A tyrosine on one of the target's helices stands out from this binding site, with a glutamate and a second tyrosine nearby. The target is the bacterial ferric uptake regulation protein, and the binder is a 67-residue minibinder.

Target sequence: MKRAKKKAFSEFIAQKGLKSTRQRDIILDFFLSSSEHMSLEELYLKLRAKHPAIGYATVYRTLKLFAESGIAREIQFGDGQTRYEHVTEGEHHDHLVCTRCGAIAEFENETIEKLQDEIAAGYGFLIKTHKLELYGLCAKCRR

Starting binder: NREERRRKFIREMYRFFKHLFRHLRRMMRRAKKKGKKGKKEIKRLKKRLRRYKRYLRDALKEPDEDQ

Predicted starting complex, target first:
């Protein structure tokens, strides 16, 4: 899986007429090995612990290239932060987002999906895609 | 075309940070409405705003990465 994504990204970079860079390779390896929902700041701070020469703009541009290449999905939540997750074919997740600490929980629920379809059908719509984000306080922040 | 890529990059960074600054300022306005109860939150948000301003300043000084 990681090898295929590395190859796909390398091909995308070549198609754009861009050079392969060591810093981009470091960021890619780290991204593919990390958790699913990282903000730009989280990724930057973790990367600089081992690679202090990597700048904030470099991480920003590299994440944009990941999203353009299709190996990452940009998720922009109503809390004003953009987060990046690995693209996994066939997966669909809705999100619970803590407005205090930014914690994310993923969920999927068939009953919600059915209700969405029923509502849309009542207005003559066929749903092609959806985004559902629920904002509140996580168990830690409720206390 | 190097100048054009640099200008495009600067516009993108500015747009990205303006979005963040606008959101943080909105949160500070809401916290200010809480009076004394919002003072800790305002302090945290000002600290984040200063941090993000530093990131923007440093990002604008970085050389073009795609060379």
């Amino acid at each position: 899986m990681k090898r295929a994504k590395k190859k796909a990204f390398s091909e995308f970079i070549a198609q754009k007429g861009l050079k392969s860079t060591r810093q981009r390779d470091i960021i890619l390896d780290f991204f593919l090995s990390s958790s699913e929902h990282m903000s730009l700041e989280e990724l930057y701070l973790k990367l600089r612990a081992k690679h202090p020469a990597i700048g904030y703009a470099t991480v920003y541009r590299t994440l944009k290239l990941f999203a353009e290449s299709g190996i990452a999905r940009e998720i922009q939540f109503g809390d004003g932060q953009t987060r990046y997750e690995h693209v996994t074919e066939g997966e669909h997740h809705d999100h619970l987002v803590c407005t205090r600490c930014g914690a994310i929980a993923e969920f999927e629920n068939e009953t919600i999906e059915k209700l969405q379809d029923e509502i849309a059908a009542g207005y003559g719509f066929l749903i092609k895609t959806h985004k559902l984000e629920l904002y509140g306080l996580c168990a830690k922040c409720r206390r | 075309n190097r100048e054009e890529r640099r200008r495009k990059f600067i516009r993108e960074m500015y747009r990205f940070f303006k979005h963040l600054f606008r959101h943080l300022r909105r949160m500070m306005r809401r916290a200010k409405k809480k009076g004394k109860k919002g003072k800790k939150e305002i302090k945290r948000l000002k600290k984040r705003l200063r941090r993000y301003k530093r990131y923007l300043r440093d990002a604008l000084k970085e050389p073009d990465e795609d060379q």

The binder's first helix lays Phe9, Met13, Phe16 and Phe17 across the target's Leu40, Tyr56, Ala57, Tyr60 and Arg61. Its second helix meets the target's Glu41, and its tail reaches the target's Thr58 and Arg24. Each round makes one substitution in the parent, the best design so far. All structures and outcomes here come from computation, not from an assay.

Should we worry that K34R might wreck binding? No, predicted binding is about the same. Position 34, in the binder's first helix, makes no lasting contact with the target as lysine or arginine, and the swap keeps its positive charge. The starting design remains the parent.

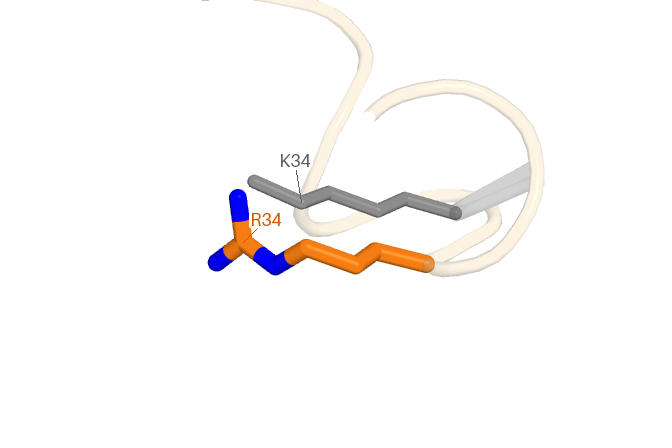
K34R, with the old side chain gray and the new one orange; target residues, blue in these close-ups, are too distant to be drawn here. The close-ups each come from a single predicted structure, whose polar contacts are dashed; only those that persist from model to model count as bonds in the text.

Would the F9W variant be preferred over the parent? No, neither is predicted to bind better. The binder's Phe9 rests against the target's Ala57 and Arg61. The larger tryptophan lies against Tyr60 and Arg61 instead, while the binder's Met13 picks up Ala57. Contacts seem to be redistributed without net gain, and Phe9 stays.

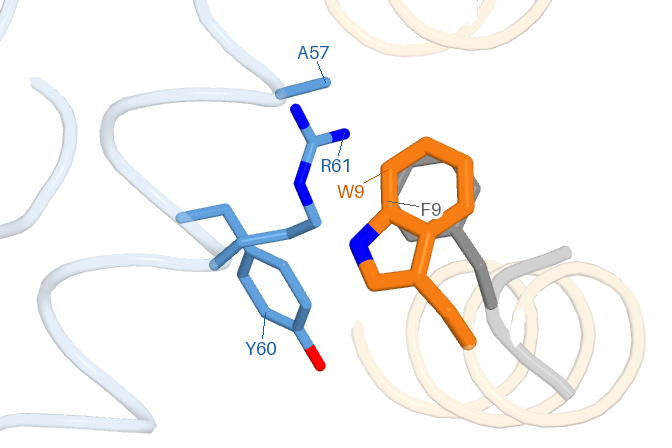
F9W with the target's Ala57, Tyr60 and Arg61.

How does predicted affinity change with Y52F? It holds steady. Tyr52, in the binder's second helix, leans on the target's Glu41 and hydrogen-bonds to it. Phenylalanine keeps the packing but lacks the hydroxyl, so that bond appears dispensable. The parent is unchanged.

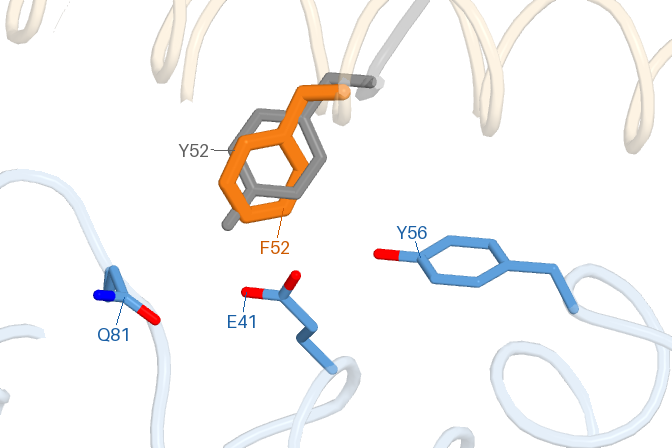
Y52F with the target's Glu41, Tyr56 and Gln81.

Does R51F help or hurt? It hurts predicted binding. Arg51, in the binder's second helix, forms a salt bridge with the target's Glu41, which phenylalanine cannot do. Losing that charge pair is a plausible cause, but the variant cannot be placed reliably on the target, so its contacts are unknown. Arg51 stays.

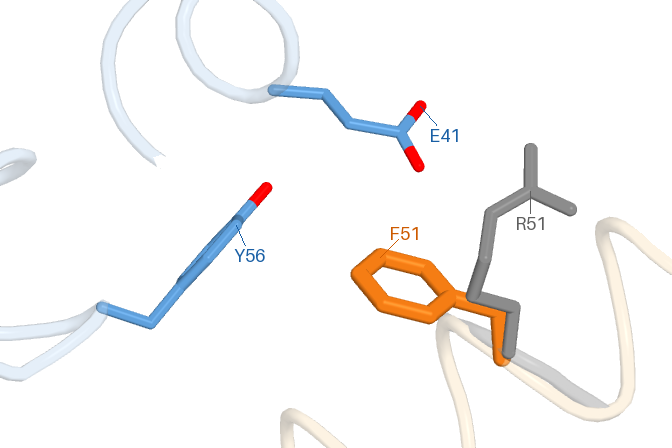
R51F, laid onto the parent's pose, with the target's Glu41 and Tyr56.

Can you tell how binding shifts, if at all, with H23M? In the prediction, it doesn't shift. His23, in the binder's first helix, touches the target's Gly80. Flexible methionine spreads over Asp79, Gly80 and Gln81, but covering more of this polar edge apparently earns little, and it is not adopted.

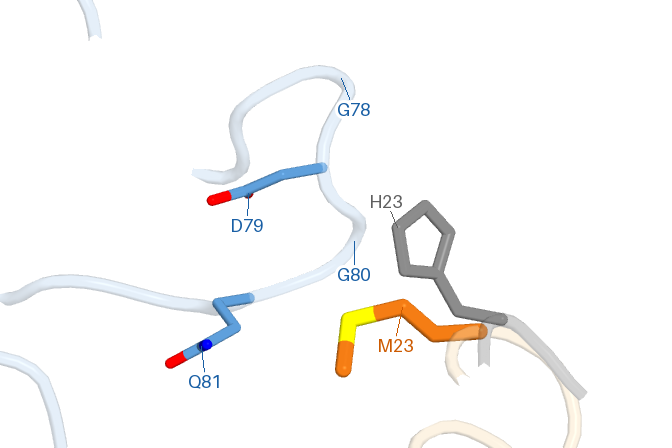
H23M with the target's Gly78, Asp79, Gly80 and Gln81.

Would the D66K variant bind less well than the parent? No, it is expected to bind about as well. Asp66, in the binder's tail, loses its salt bridge to the target's Arg24, and lysine finds no stable partner. The binder's neighboring Glu65 takes over the bridge, which may offset the loss. The parent keeps Asp66.

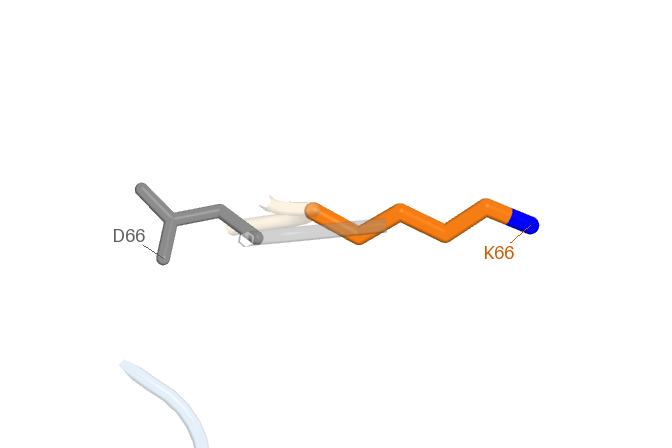
D66K, with the old binder laid onto the new pose and no target residue near enough to draw.

Is E12D a threat to binding? No, it seems to leave predicted binding alone. Glu12, in the binder's first helix, only grazes the target's Tyr60, as does the shorter aspartate. The bridge from the binder's Asp66 to the target's Arg24 also disappears, suggesting that it contributes little. Glu12 stays.

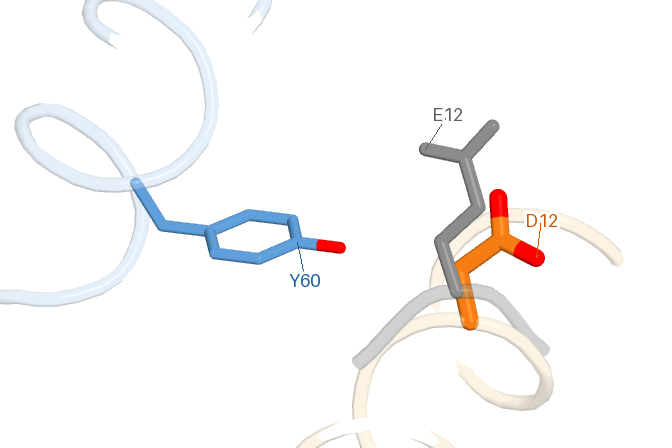
E12D with the target's Tyr60.

Would H23K engage the target better than the parent does? No, the prediction favors neither. The binder's new lysine keeps histidine's contact with the target's Gly80 and adds a hydrogen bond to its backbone. The binder's Glu12 also settles against the target's Tyr60 and bonds to it. Such exposed bonds may gain little over bonds to water, and His23 stays.

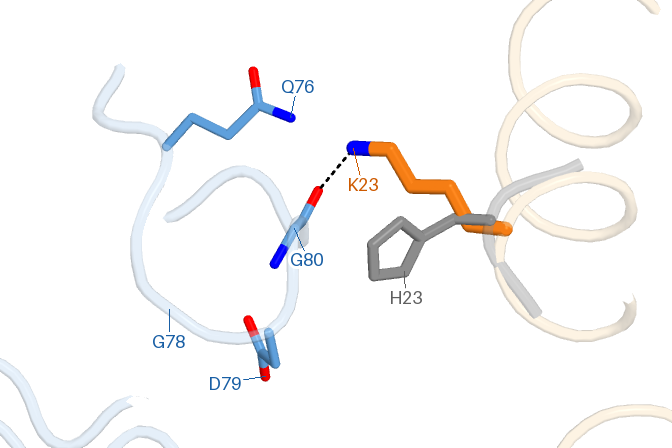
H23K with the target's Gln76, Gly78, Asp79 and Gly80.

What does E65N do to predicted affinity? It leaves it level. Glu65, in the binder's tail, brushes the target's Thr21, Gln23, Thr58 and Arg61, while asparagine makes no persistent contact. The glutamate seems to offer little that can be lost, and the parent is unchanged.

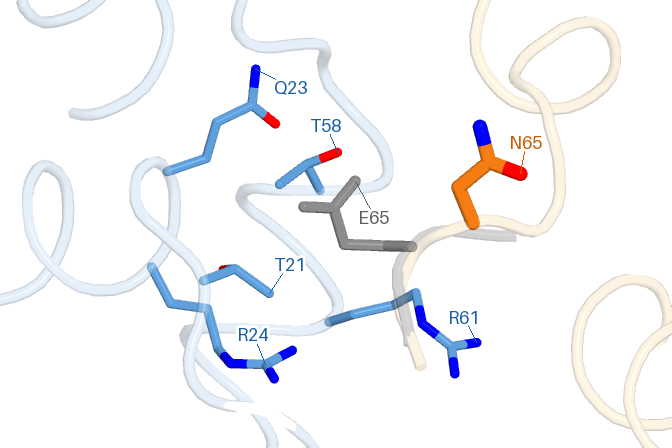
E65N with the target's Thr21, Gln23, Arg24, Thr58 and Arg61.

Is E65P a help or a hindrance? It helps predicted binding. Where the binder's glutamate makes only glancing contacts, proline nestles against the target's Arg61, and the binder's Phe9 gains contact with the target's Tyr60. Since asparagine removes the same charge without benefit, the likelier explanation is proline's ring, which offers a nonpolar surface and stiffens the tail. This variant becomes the parent.

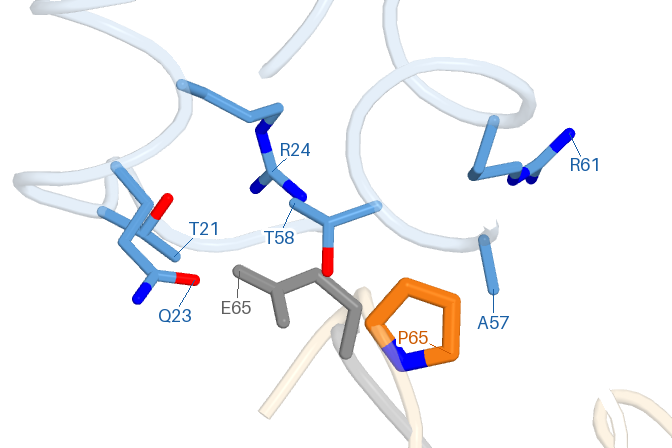
E65P with the target's Thr21, Gln23, Arg24, Ala57, Thr58 and Arg61.

Which way, if any, does binding move with E12F? It is predicted to shift downward. In this parent, the binder's Glu12 lies against the target's Tyr60. The phenylalanine variant has no trustworthy placement, so contacts cannot explain the drop. A bulky ring may crowd a spot that tolerates the small aspartate. Glu12 stays.

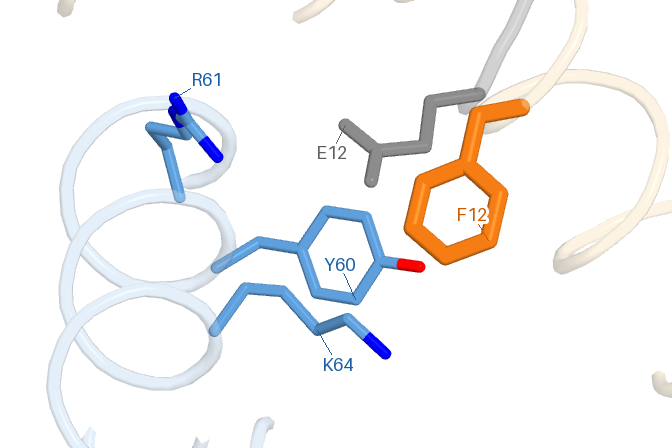
E12F with the target's Tyr60, Arg61 and Lys64.

Would F16H bind less well than the parent? No, it is predicted to bind far better. Phe16, in the binder's first helix, sits against the target's Leu40 and Tyr60. Histidine keeps Tyr60 and trades Leu40 for Tyr56, both touching it and hydrogen-bonding to it. A smaller ring with polar nitrogens plausibly suits tyrosines, which offer hydroxyls as well as flat faces. The gain comes even though the binder's Phe9 leaves the target's Tyr60 and its Tyr52 lets go of the target's Glu41. The new parent carries His16 and Pro65.

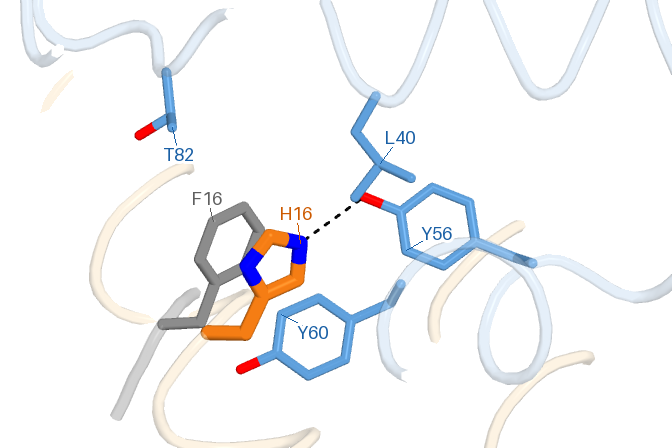
F16H with the target's Leu40, Tyr56, Tyr60 and Thr82.

Should E12V be a worry? No, modelled binding is about the same. The binder's Glu12 now hydrogen-bonds to the target's Tyr60, and valine keeps only the packing. The binder's Pro65 meanwhile gains contact with the target's Ala57 and Thr58. With aspartate and valine tolerated but phenylalanine not, size may matter more than charge here. Glu12 is retained.

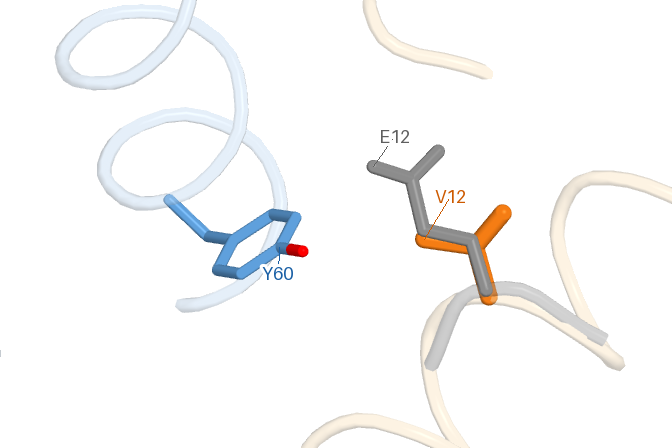
E12V with the target's Tyr60.

Would F17Y be preferred over the parent? No, the parent is predicted to bind far better. Phe17, in the binder's first helix, presses against the target's Tyr56. Tyrosine does too and adds a hydrogen bond, but the binder's His16 loses both its bond and its packing with Tyr56. Contact with the target's Ala57 also passes from the binder's Met13 to its Ala59. The added hydroxyl appears to displace a more valuable interaction, so Phe17 stays.

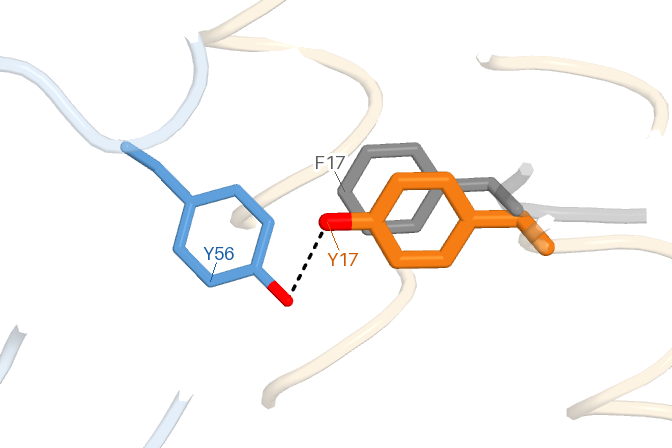
F17Y with the target's Tyr56.

What change in predicted affinity follows R48Q? Essentially none. Arg48, in the binder's second helix, just skims the target's Gln81, and glutamine skims Glu41 and Gln81. Unlike the binder's Arg51, this arginine has no salt bridge to lose, which may explain the tolerance. The parent stands.

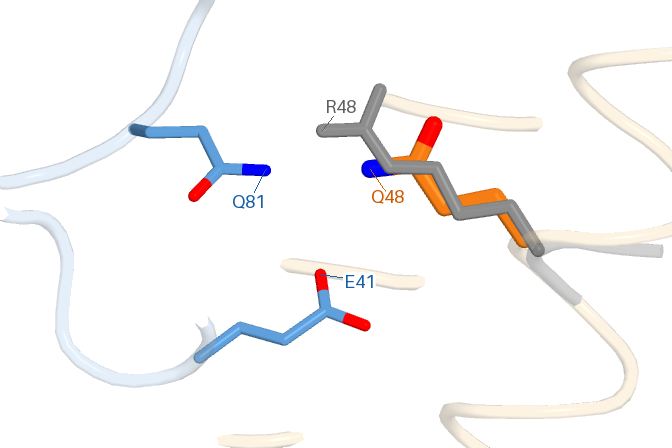
R48Q with the target's Glu41 and Gln81.

Does K34R help or hurt in the present parent? Neither, by prediction. Even with His16 and Pro65 in place, the binder's position 34 stays clear of the target with either side chain. Lys34 is kept.

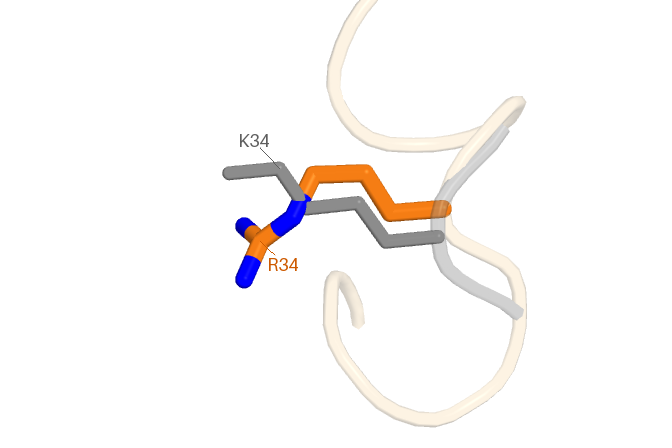
K34R, with no target residue close enough to be drawn.

Does binding shift with E62L? It shifts downward in the prediction. Glu62, in the binder's tail, lies against the target's Gly55 and Ala57 and hydrogen-bonds to the backbone of Tyr56, Ala57 and Thr58, and to the Thr58 side chain. This resembles a carboxylate capping the exposed amides at the start of a helix. Leucine cannot do that and hardly reaches Ala57.

The binder's Pro65 also loses the target's Arg24 and Arg61, and its Met13 loses Ala57. New contacts from the binder's Phe9 and Glu12 to Arg61, including a salt bridge, evidently fail to compensate. Glu62 stays.

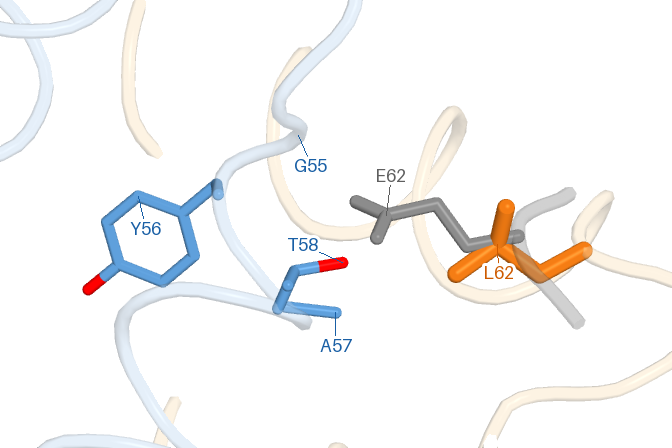
E62L with the target's Gly55, Tyr56, Ala57 and Thr58.

Would Y14R bind less well than the parent? No, it is predicted to do about as well. Position 14, in the binder's first helix, has no consistent target contact as tyrosine or arginine. The binder's Tyr52 regains its hydrogen bond to the target's Glu41, again a bond of little apparent weight. Tyr14 stays.

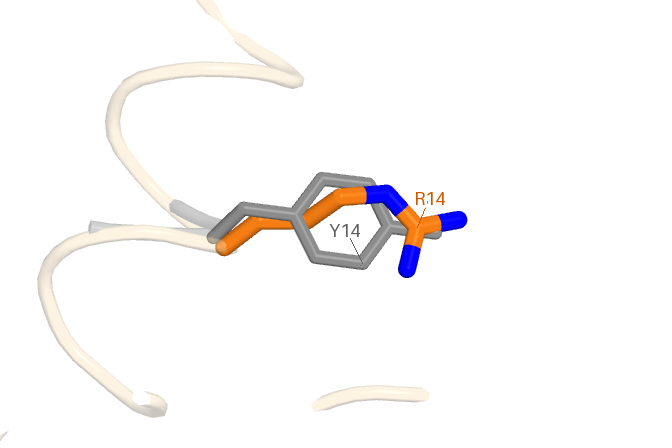
Y14R, with no target residue near enough to show.

Might Y52W spoil binding? No, predicted binding holds. The binder's Tyr52 is now only loosely in touch with the target's Glu41. Tryptophan hydrogen-bonds to Glu41 and, along with the binder's Leu20, meets the target's Gln81. These additions bring no clear gain, so the position seems indifferent among the aromatics tried, and the parent is kept.

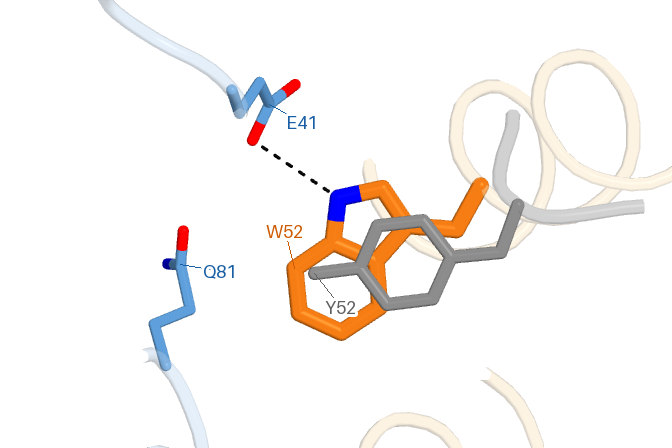
Y52W with the target's Glu41 and Gln81.

The best design overall carries E65P and F16H, and is predicted to bind far better than the starting binder.

Final binder: NREERRRKFIREMYRHFKHLFRHLRRMMRRAKKKGKKGKKEIKRLKKRLRRYKRYLRDALKEPDPDQ

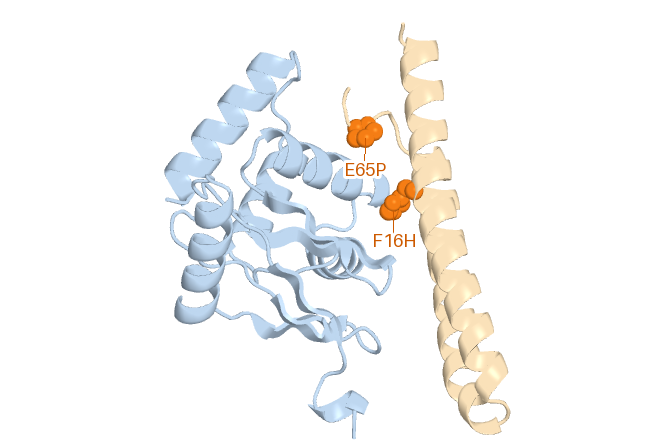
The final complex, with the target pale blue, the binder pale orange and the side chains that differ from the start as orange spheres.

The predictions favor a binder built around the target's Tyr56 and Tyr60. At binder position 16 they prefer histidine, which touches both rings and hydrogen-bonds to Tyr56, with a hydroxyl-free phenylalanine beside it at 17. The binder's Phe9 and Met13 cover the target's Ala57, though this run does not show them to be essential. The predictions also favor Arg51 opposite the target's Glu41, Glu62 at the backbone of the target's Tyr56 to Thr58, and a rigid Pro65 against the target's Arg61.

They disfavor tyrosine at binder position 17, a bulky ring at 12, and nonpolar replacements for the charges at 51 and 62. Binder positions 14, 23, 34, 48, 52 and 66 tolerate the substitutions tried, and extra contacts around the target's Asp79 to Gln81 bring no predicted benefit. A new hydrogen bond is worth seeking only if it leaves the central contacts intact.